User: The target is the late competence development protein ComFB from Gallaecimonas, possibly just one domain of it, and the design is an 88-residue minibinder.

Target: MHLSDEIHNLVERLLLDELNQSPPDLPSEEWADLCCLVLNKVQPRYVRHDVDALYYMGDGDWDNLRRQIKAAIKESLDFLTSEGARH

Starting design: SEAQIAEKEREIADLMRRITELLDLGDAANGEVQAAHDARVAAEGDSAPTRAVLRAGLKKTYAYYTEMIDPLVVDLKRVKRELEALLA

The two are predicted to dock like this:
């Protein structure tokens, strides 16, 4: 059994959706750092298929999860740019 | 009826299959955009113009596949409600 072929983290899917909708201006290497930071801030939601979540999750749960991801992206971008340390 | 329930169940399975296929195609398209970016970085360096091309490609891919997926999600939720009504 290859676990990564059988289960998926919905948070990873939604993170990529948000980044593709509003891509940050980061060097390529920092994209992976951003994703790691966000994925460590938002509790994973494991599913067998991402489409199952579309069928079973209520709209409020979706909105709340997307909101958490957006907040985590903002916090992680602020960290990576170190703007507080440079000002 | 059982026949109506089975029909709704088949519609749901078809919609979920079609959404999954589009999600997979979007993933492949994003991979192609990233590969093109990597090649551009190798040739020109990692610069603001190079990153702007990447960002534009990612947004275009997102919009293209989202426009196809969103109506299917709307249909999926409608058929789910119809099935729930039949089972009530």
């Amino acid at each position: 059994m290859h676990l990564s072929d059988e289960i998926h983290n919905l948070v990873e899917r939604l993170l990529l959706d948000e980044l593709n909708q509003s891509p940050p201006d980061l060097p390529s290497e920092e994209w992976a750092d951003l994703c790691c930071l966000v994925l460590n801030k938002v509790q994973p939601r494991y599913v067998r298929h991402d489409v199952d979540a579309l069928y079973y999750m209520g709209d409020g749960d979706w909105d709340n999860l997307r909101r958490q991801i957006k907040a985590a992206i903002k916090e992680s971008l602020d960290f990576l740019t170190s703007e507080g340390a440079r000002h | 009826s059982e026949a109506q329930i089975a029909e709704k169940e088949r519609e749901i399975a078809d919609l979920m299959r079609r959404i999954t296929e589009l999600l997979d195609l979007g993933d492949a398209a994003n991979g192609e955009v990233q590969a093109a970016h990597d090649a551009r970085v190798a040739a020109e360096g990692d610069s603001a113009p190079t990153r702007a091309v990447l960002r534009a490609g990612l947004k275009k891919t997102y919009a293209y596949y989202t426009e196809m997926i969103d109506p299917l999600v709307v249909d999926l939720k409608r058929v789910k409600r119809e099935l729930e009504a039949l089972l009530a």

How does the binder sit?

Model: Every structure here is predicted, and every gain or loss in binding is a model's estimate rather than a measurement. Two binder helices and a loop meet the target. At one end, binder I12, M16, I19, L76 and K80 gather around target V51 and Y55. At the other, binder R51 and R55 form salt bridges with target D25, while H37 and D46 hydrogen-bond to target S28. In between, binder L58 and Y62 lie against the target stretch from D17 to P23. Binder D27 and K77 pair with target R13 and D59, respectively.

User: The opening round is R55V, in binder helix 2. What happens?

Model: It is computed to be strongly unfavorable, so the starting design remains the current lead. Arginine lies against target P23 and D25 and pairs with the aspartate's charge. With valine, the model finds no reliable binding arrangement, plausibly because a short, uncharged side chain supplies neither the reach nor the salt bridge.

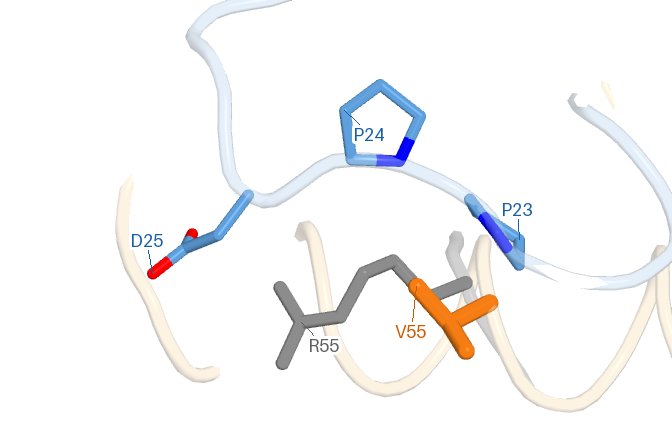
R55V near target P23, P24 and D25, with the old side chain gray, the new one orange and target residues blue. Only one of the repeated predictions is pictured each time, with dashes for its possible hydrogen bonds; the text goes by what most predictions agree on, which may be fewer bonds.

User: What about N30L, in helix 1?

Model: This change is computed to be favorable and gives a new current lead. Asparagine only grazes target N20, whereas leucine rests against it. The added packing seems to outweigh two side effects: binder R51 loses contact with target L26, and binder D46 comes near the similarly charged target E29.

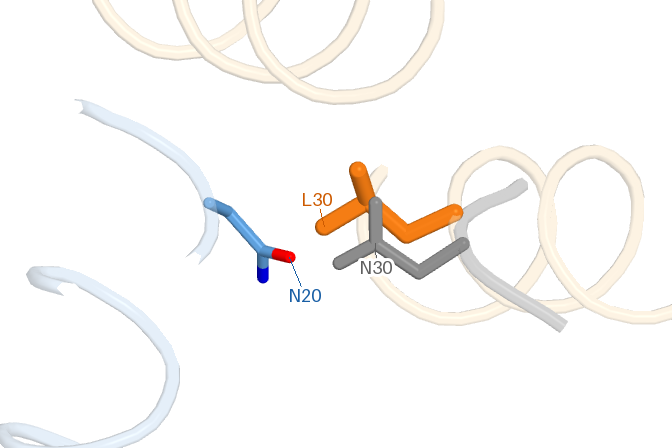
N30L beside target N20.

User: How does I12R/R55L fare?

Model: The pair is computed to be unfavorable and is dropped. In helix 1, R12 keeps isoleucine's contact with target Y55 and adds a hydrogen bond, while binder M16 shifts from Y55 to target D52. Binder L55 still touches target P23 and D25 but cannot form the salt bridge. That loss would fit the valine result, though either change could be responsible.

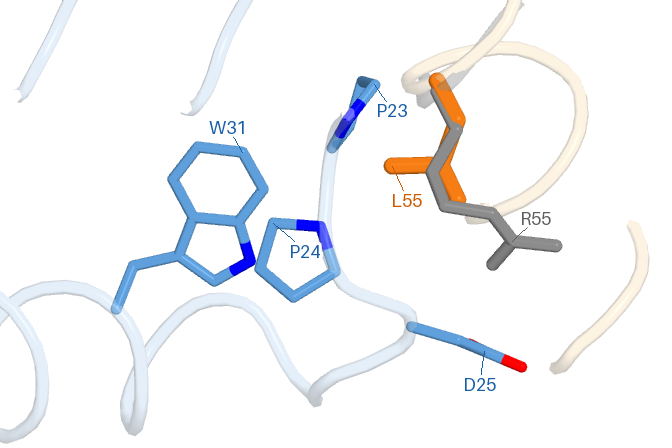
R55L with target P23, P24, D25 and W31.

User: And M16K, in helix 1?

Model: It comes out neutral in the computation and is not kept. Lysine preserves methionine's packing on target V51 and Y55 and adds a salt bridge to D52. The cost of taking a charge partly out of water may cancel that gain.

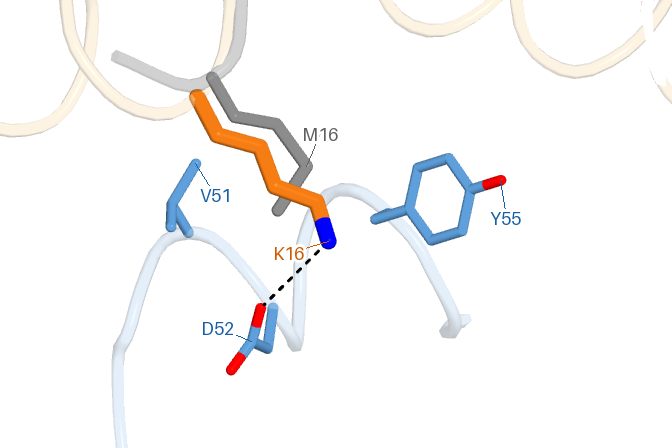
M16K among target V51, D52 and Y55.

User: What does M16I/K80L do?

Model: Together they are computed to be highly unfavorable, and the current lead stands. No dependable complex is predicted. Methionine's flexible chain, which lies on target V51 and Y55, gives way to a branched one. In helix 2, leucine cannot make K80's hydrogen bond to the target Y55 backbone. Their effects cannot be separated.

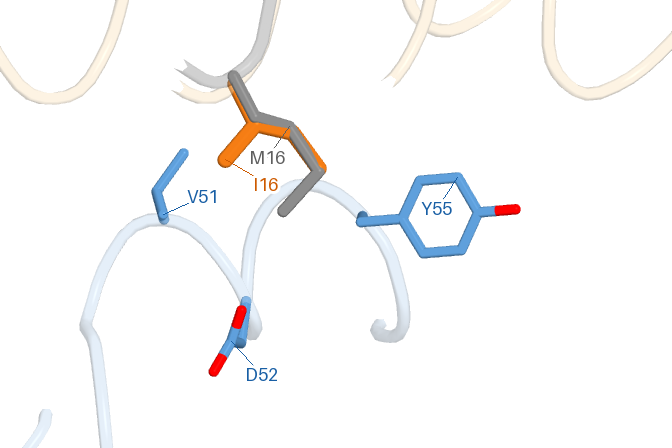
M16I overlaid on the earlier design's pose, near target V51, D52 and Y55.

User: How about L23W, in helix 1?

Model: Tryptophan is computed to be favorable, and this variant becomes the current lead. Leucine has only marginal contact with target R13, but the broad indole ring meets R13, D50, V51 and L54. Binder I19 also gains contact with target L54. The larger side chain probably covers surface that leucine leaves unused.

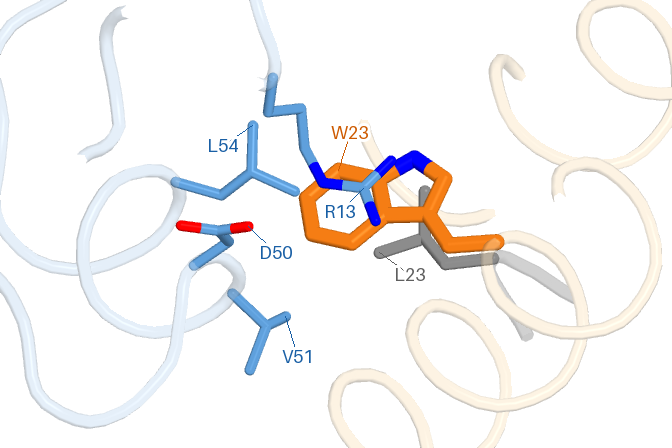
L23W with target R13, D50, V51 and L54.

User: What does M16K do with W23 in place?

Model: Again the computed effect is negligible, so methionine stays. Lysine lies on target V51 and Y55 and pairs with D52 as before. A long, unbranched chain seems to suffice, with or without charge.

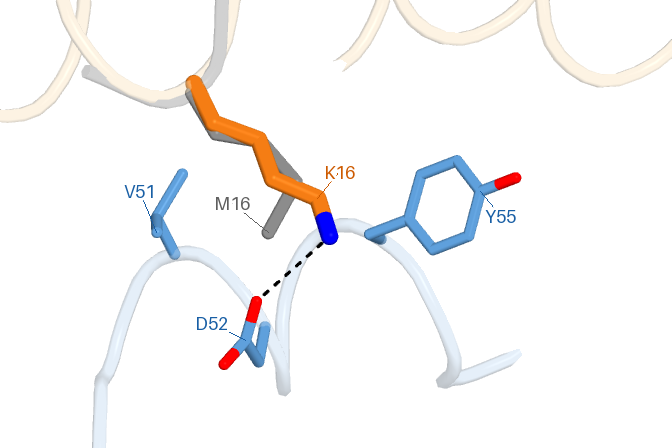
M16K in the W23 design, beside target V51, D52 and Y55.

User: What comes of R51Y, in helix 2?

Model: It is computed to be very unfavorable and is discarded. Tyrosine hydrogen-bonds to target W31 and the backbone of P24 and L26, and touches D25, L26 and S28. However, arginine's salt bridge to D25 disappears, as does the hydrogen bond from binder H37 to target S28. The new contacts apparently cannot make up for those losses.

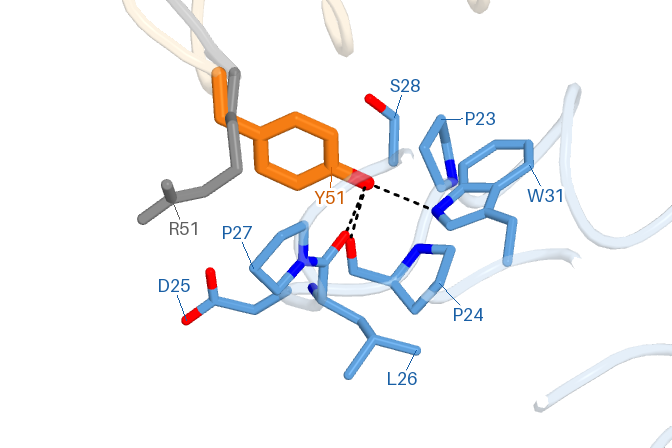
R51Y alongside target P23 through S28, and W31.

User: And L76M, farther along helix 2?

Model: The prediction is essentially unchanged, so leucine remains. Methionine keeps the contact with target Y55 and also reaches target L54. These similarly sized hydrophobic residues appear to serve equally well.

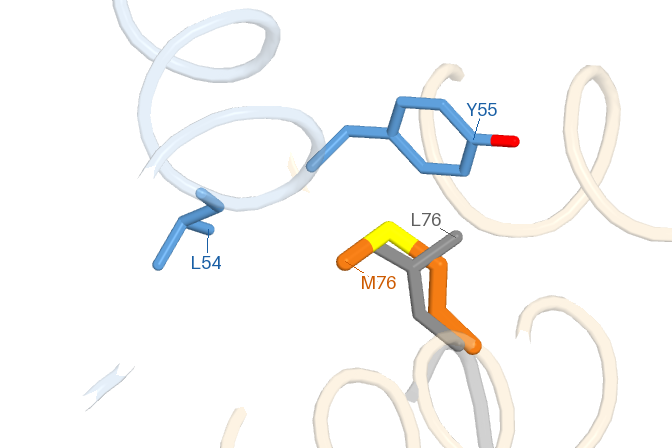
L76M next to target L54 and Y55.

User: What is the result for K80Y?

Model: That change is computed to be unfavorable, and lysine stays. Tyrosine still lies against target Y55, and binder L76 gains contact with target L54, but the hydrogen bond to the Y55 backbone is gone. This suggests that lysine's amino group offers something packing does not replace.

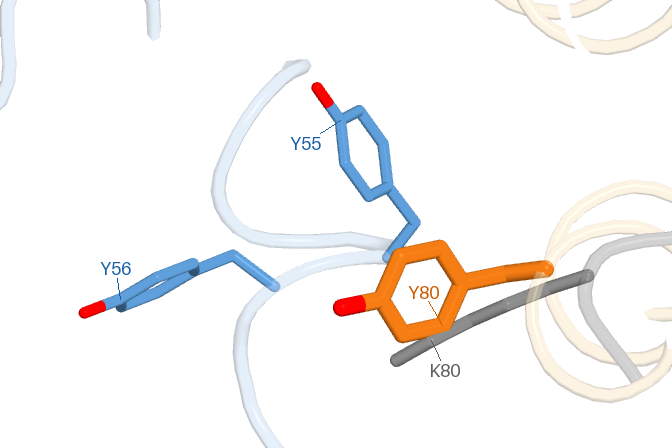
K80Y near target Y55 and Y56.

User: How does M16W/R51F turn out?

Model: The combination is computed to be strongly unfavorable and is not adopted. The model cannot place this binder with confidence. Phenylalanine cannot form a salt bridge with target D25, echoing R51Y, and tryptophan may crowd target V51 and Y55, where methionine fits. Neither explanation is isolated here.

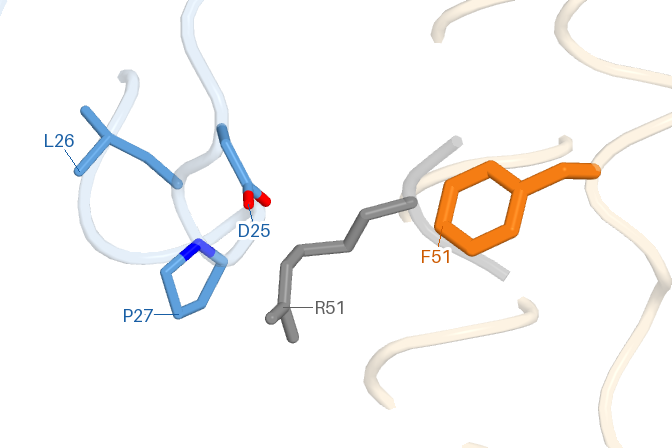
R51F superimposed on the earlier design's pose, with target D25, L26 and P27.

User: What about Y65S, in helix 2?

Model: The computation shows no real difference, and the current lead is retained. Neither tyrosine nor serine makes lasting contact with the target, which probably explains why losing the ring matters so little.

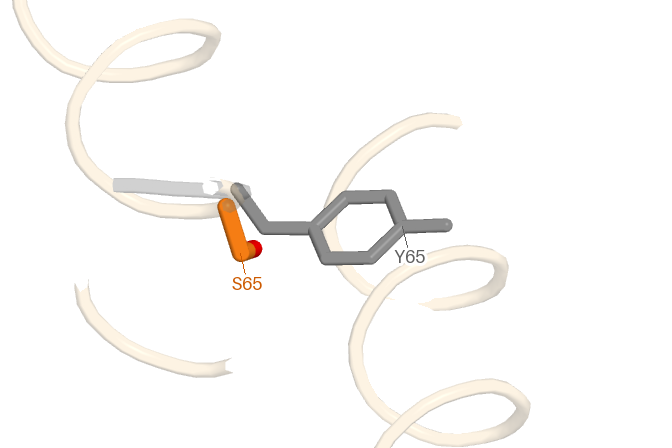
Y65S, with no target residue close enough to be drawn.

User: And M16V/K80A?

Model: This pair is computed to be markedly unfavorable, so it is set aside. No trustworthy pose emerges. Both side chains beside target Y55 get shorter, and alanine cannot make lysine's hydrogen bond to its backbone. That plausibly undermines this end of the interface, although each change's share is unknown.

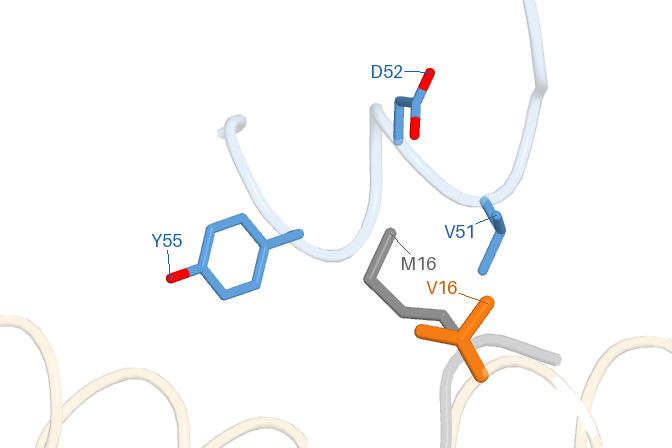
M16V laid onto the earlier design's pose, beside target V51, D52 and Y55.

User: What happens with H37Y/Y62K?

Model: The net computed effect is neutral, and neither is kept. In helix 1, Y37 preserves histidine's hydrogen bond to target S28 and adds packing there. In helix 2, K62 touches target D17, N20 and Q21 as tyrosine does, and forms a salt bridge with D17. The contacts do not explain why these additions bring no gain.

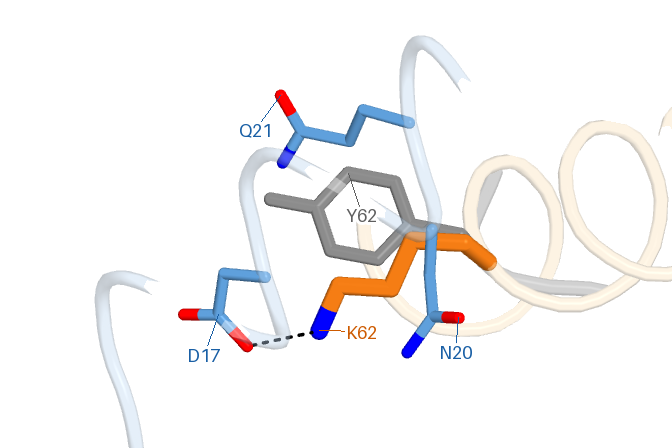
Y62K facing target D17, N20 and Q21.

User: How does K59T, in helix 2, compare?

Model: It is computed to be about level with the current lead, which stays. Both residues rest on target P23, so lysine's length and charge appear unnecessary there.

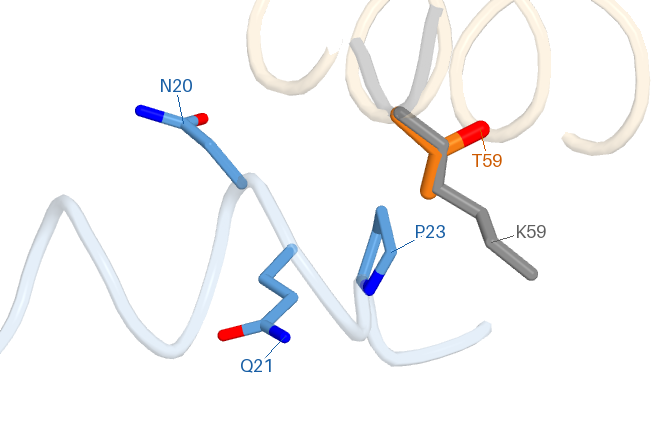
K59T near target N20, Q21 and P23.

User: What about L54Y/Y62F, both in helix 2?

Model: These changes are computed to be favorable, and both enter the current lead. Binder L54 has no persistent target contact, whereas Y54 reaches target W31. F62 keeps tyrosine's packing on target D17, N20 and Q21 without the hydroxyl. Elsewhere, binder D46 gains a hydrogen bond to target S28, and binder L76 meets target L54. The new aromatic contact is an appealing explanation, but neither change is tested alone.

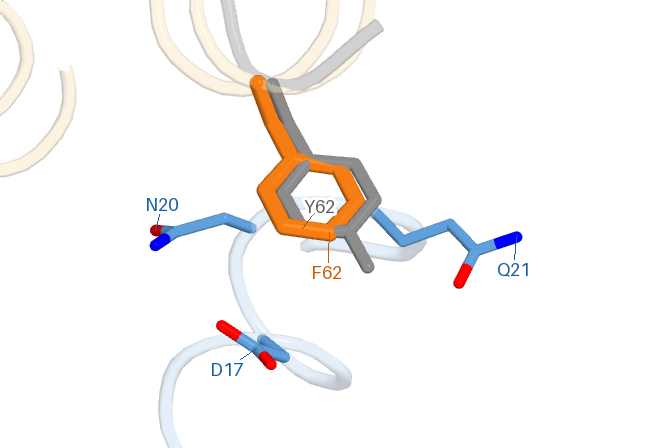
Y62F against target D17, N20 and Q21.

User: And D46E/V73K?

Model: The pair is neutral by computation and is not carried forward. In the binder's loop, glutamate reproduces aspartate's packing on target P27 and S28 and its hydrogen bonds to S28. In helix 2, K73 touches target L54 as valine does, but brings its positive charge near target R66, and binder L76 loses contact with target Y55. Any costs seem small or offset.

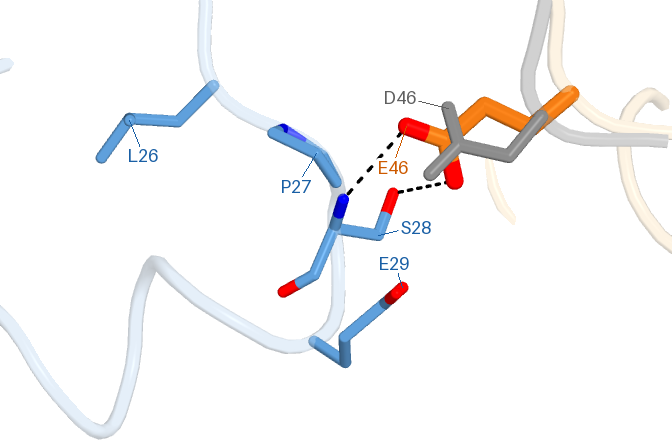
D46E beside target L26, P27, S28 and E29.

User: What does L58T/K80F give?

Model: The outcome is computed to be very unfavorable, leaving the current lead in place. The predicted complex is no longer reliable. In helix 2, small, polar threonine probably covers target P23 and W31 less well than leucine, and phenylalanine cannot hydrogen-bond to the target Y55 backbone. Either or both could matter.

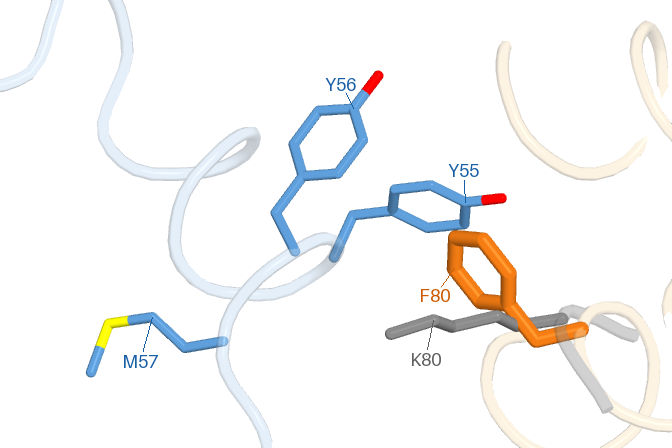
K80F placed on the earlier design's pose, near target Y55, Y56 and M57.

User: How about I12E/L76F?

Model: It is computed to be unfavorable and is dropped. E12 still touches target Y55, and F76 still touches target L54 and Y55, but their neighbors rearrange. Binder M16 gains contact with target L54 while W23 and V73 lose it, and binder I19 leaves target V51. The bulkier ring may disturb this cluster, or glutamate's charge may suit it poorly.

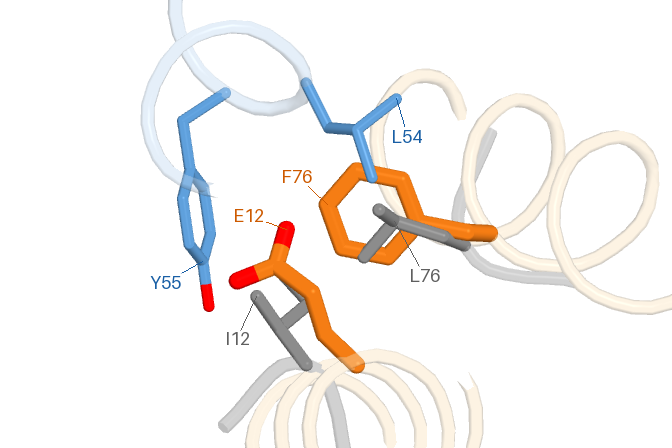
L76F and I12E around target L54 and Y55.

User: Which design comes out best overall?

Model: The one carrying L23W/N30L/L54Y/Y62F. It is predicted to bind far better than the starting design, with a confidently modelled interface.

Final design: SEAQIAEKEREIADLMRRITELWDLGDAALGEVQAAHDARVAAEGDSAPTRAVYRAGLKKTFAYYTEMIDPLVVDLKRVKRELEALLA

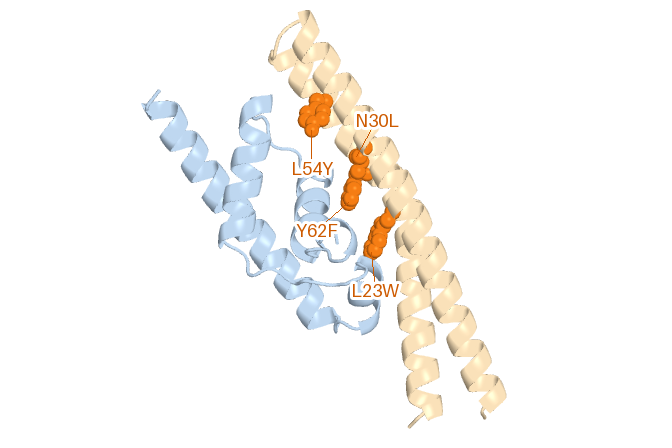
The whole final complex, with the target pale blue, the binder pale orange and side chains that differ from the start as orange spheres.

User: What does this target want from a binder?

Model: The predictions favor arginines at binder positions 51 and 55, both paired with target D25, and lysine at 80, hydrogen-bonded to the target Y55 backbone. Every variant replacing one of these is computed to be unfavorable, and each position has a single change supporting that pattern.

Gains in predicted binding come with fuller packing: tryptophan at binder 23 against target R13, D50, V51 and L54, and leucine at 30 against target N20. Tyrosine at binder 54, on target W31, and phenylalanine at 62, along target D17, N20 and Q21, are favored as a pair.

Around target V51, L54 and Y55, the model accepts methionine or lysine at binder 16 and leucine or methionine at 76. Keeping I12 and L58 is prudent, though they are only changed in pairs, as are the branched and bulky replacements at 16. Binder 59 and 65 look tolerant, and variants that preserve the hydrogen bonds from binder 37 and 46 to target S28 hold level.

Above all, the predictions argue against trading the charged side chains at 51, 55 and 80 for hydrophobic or aromatic ones, or assuming that an extra salt bridge will help.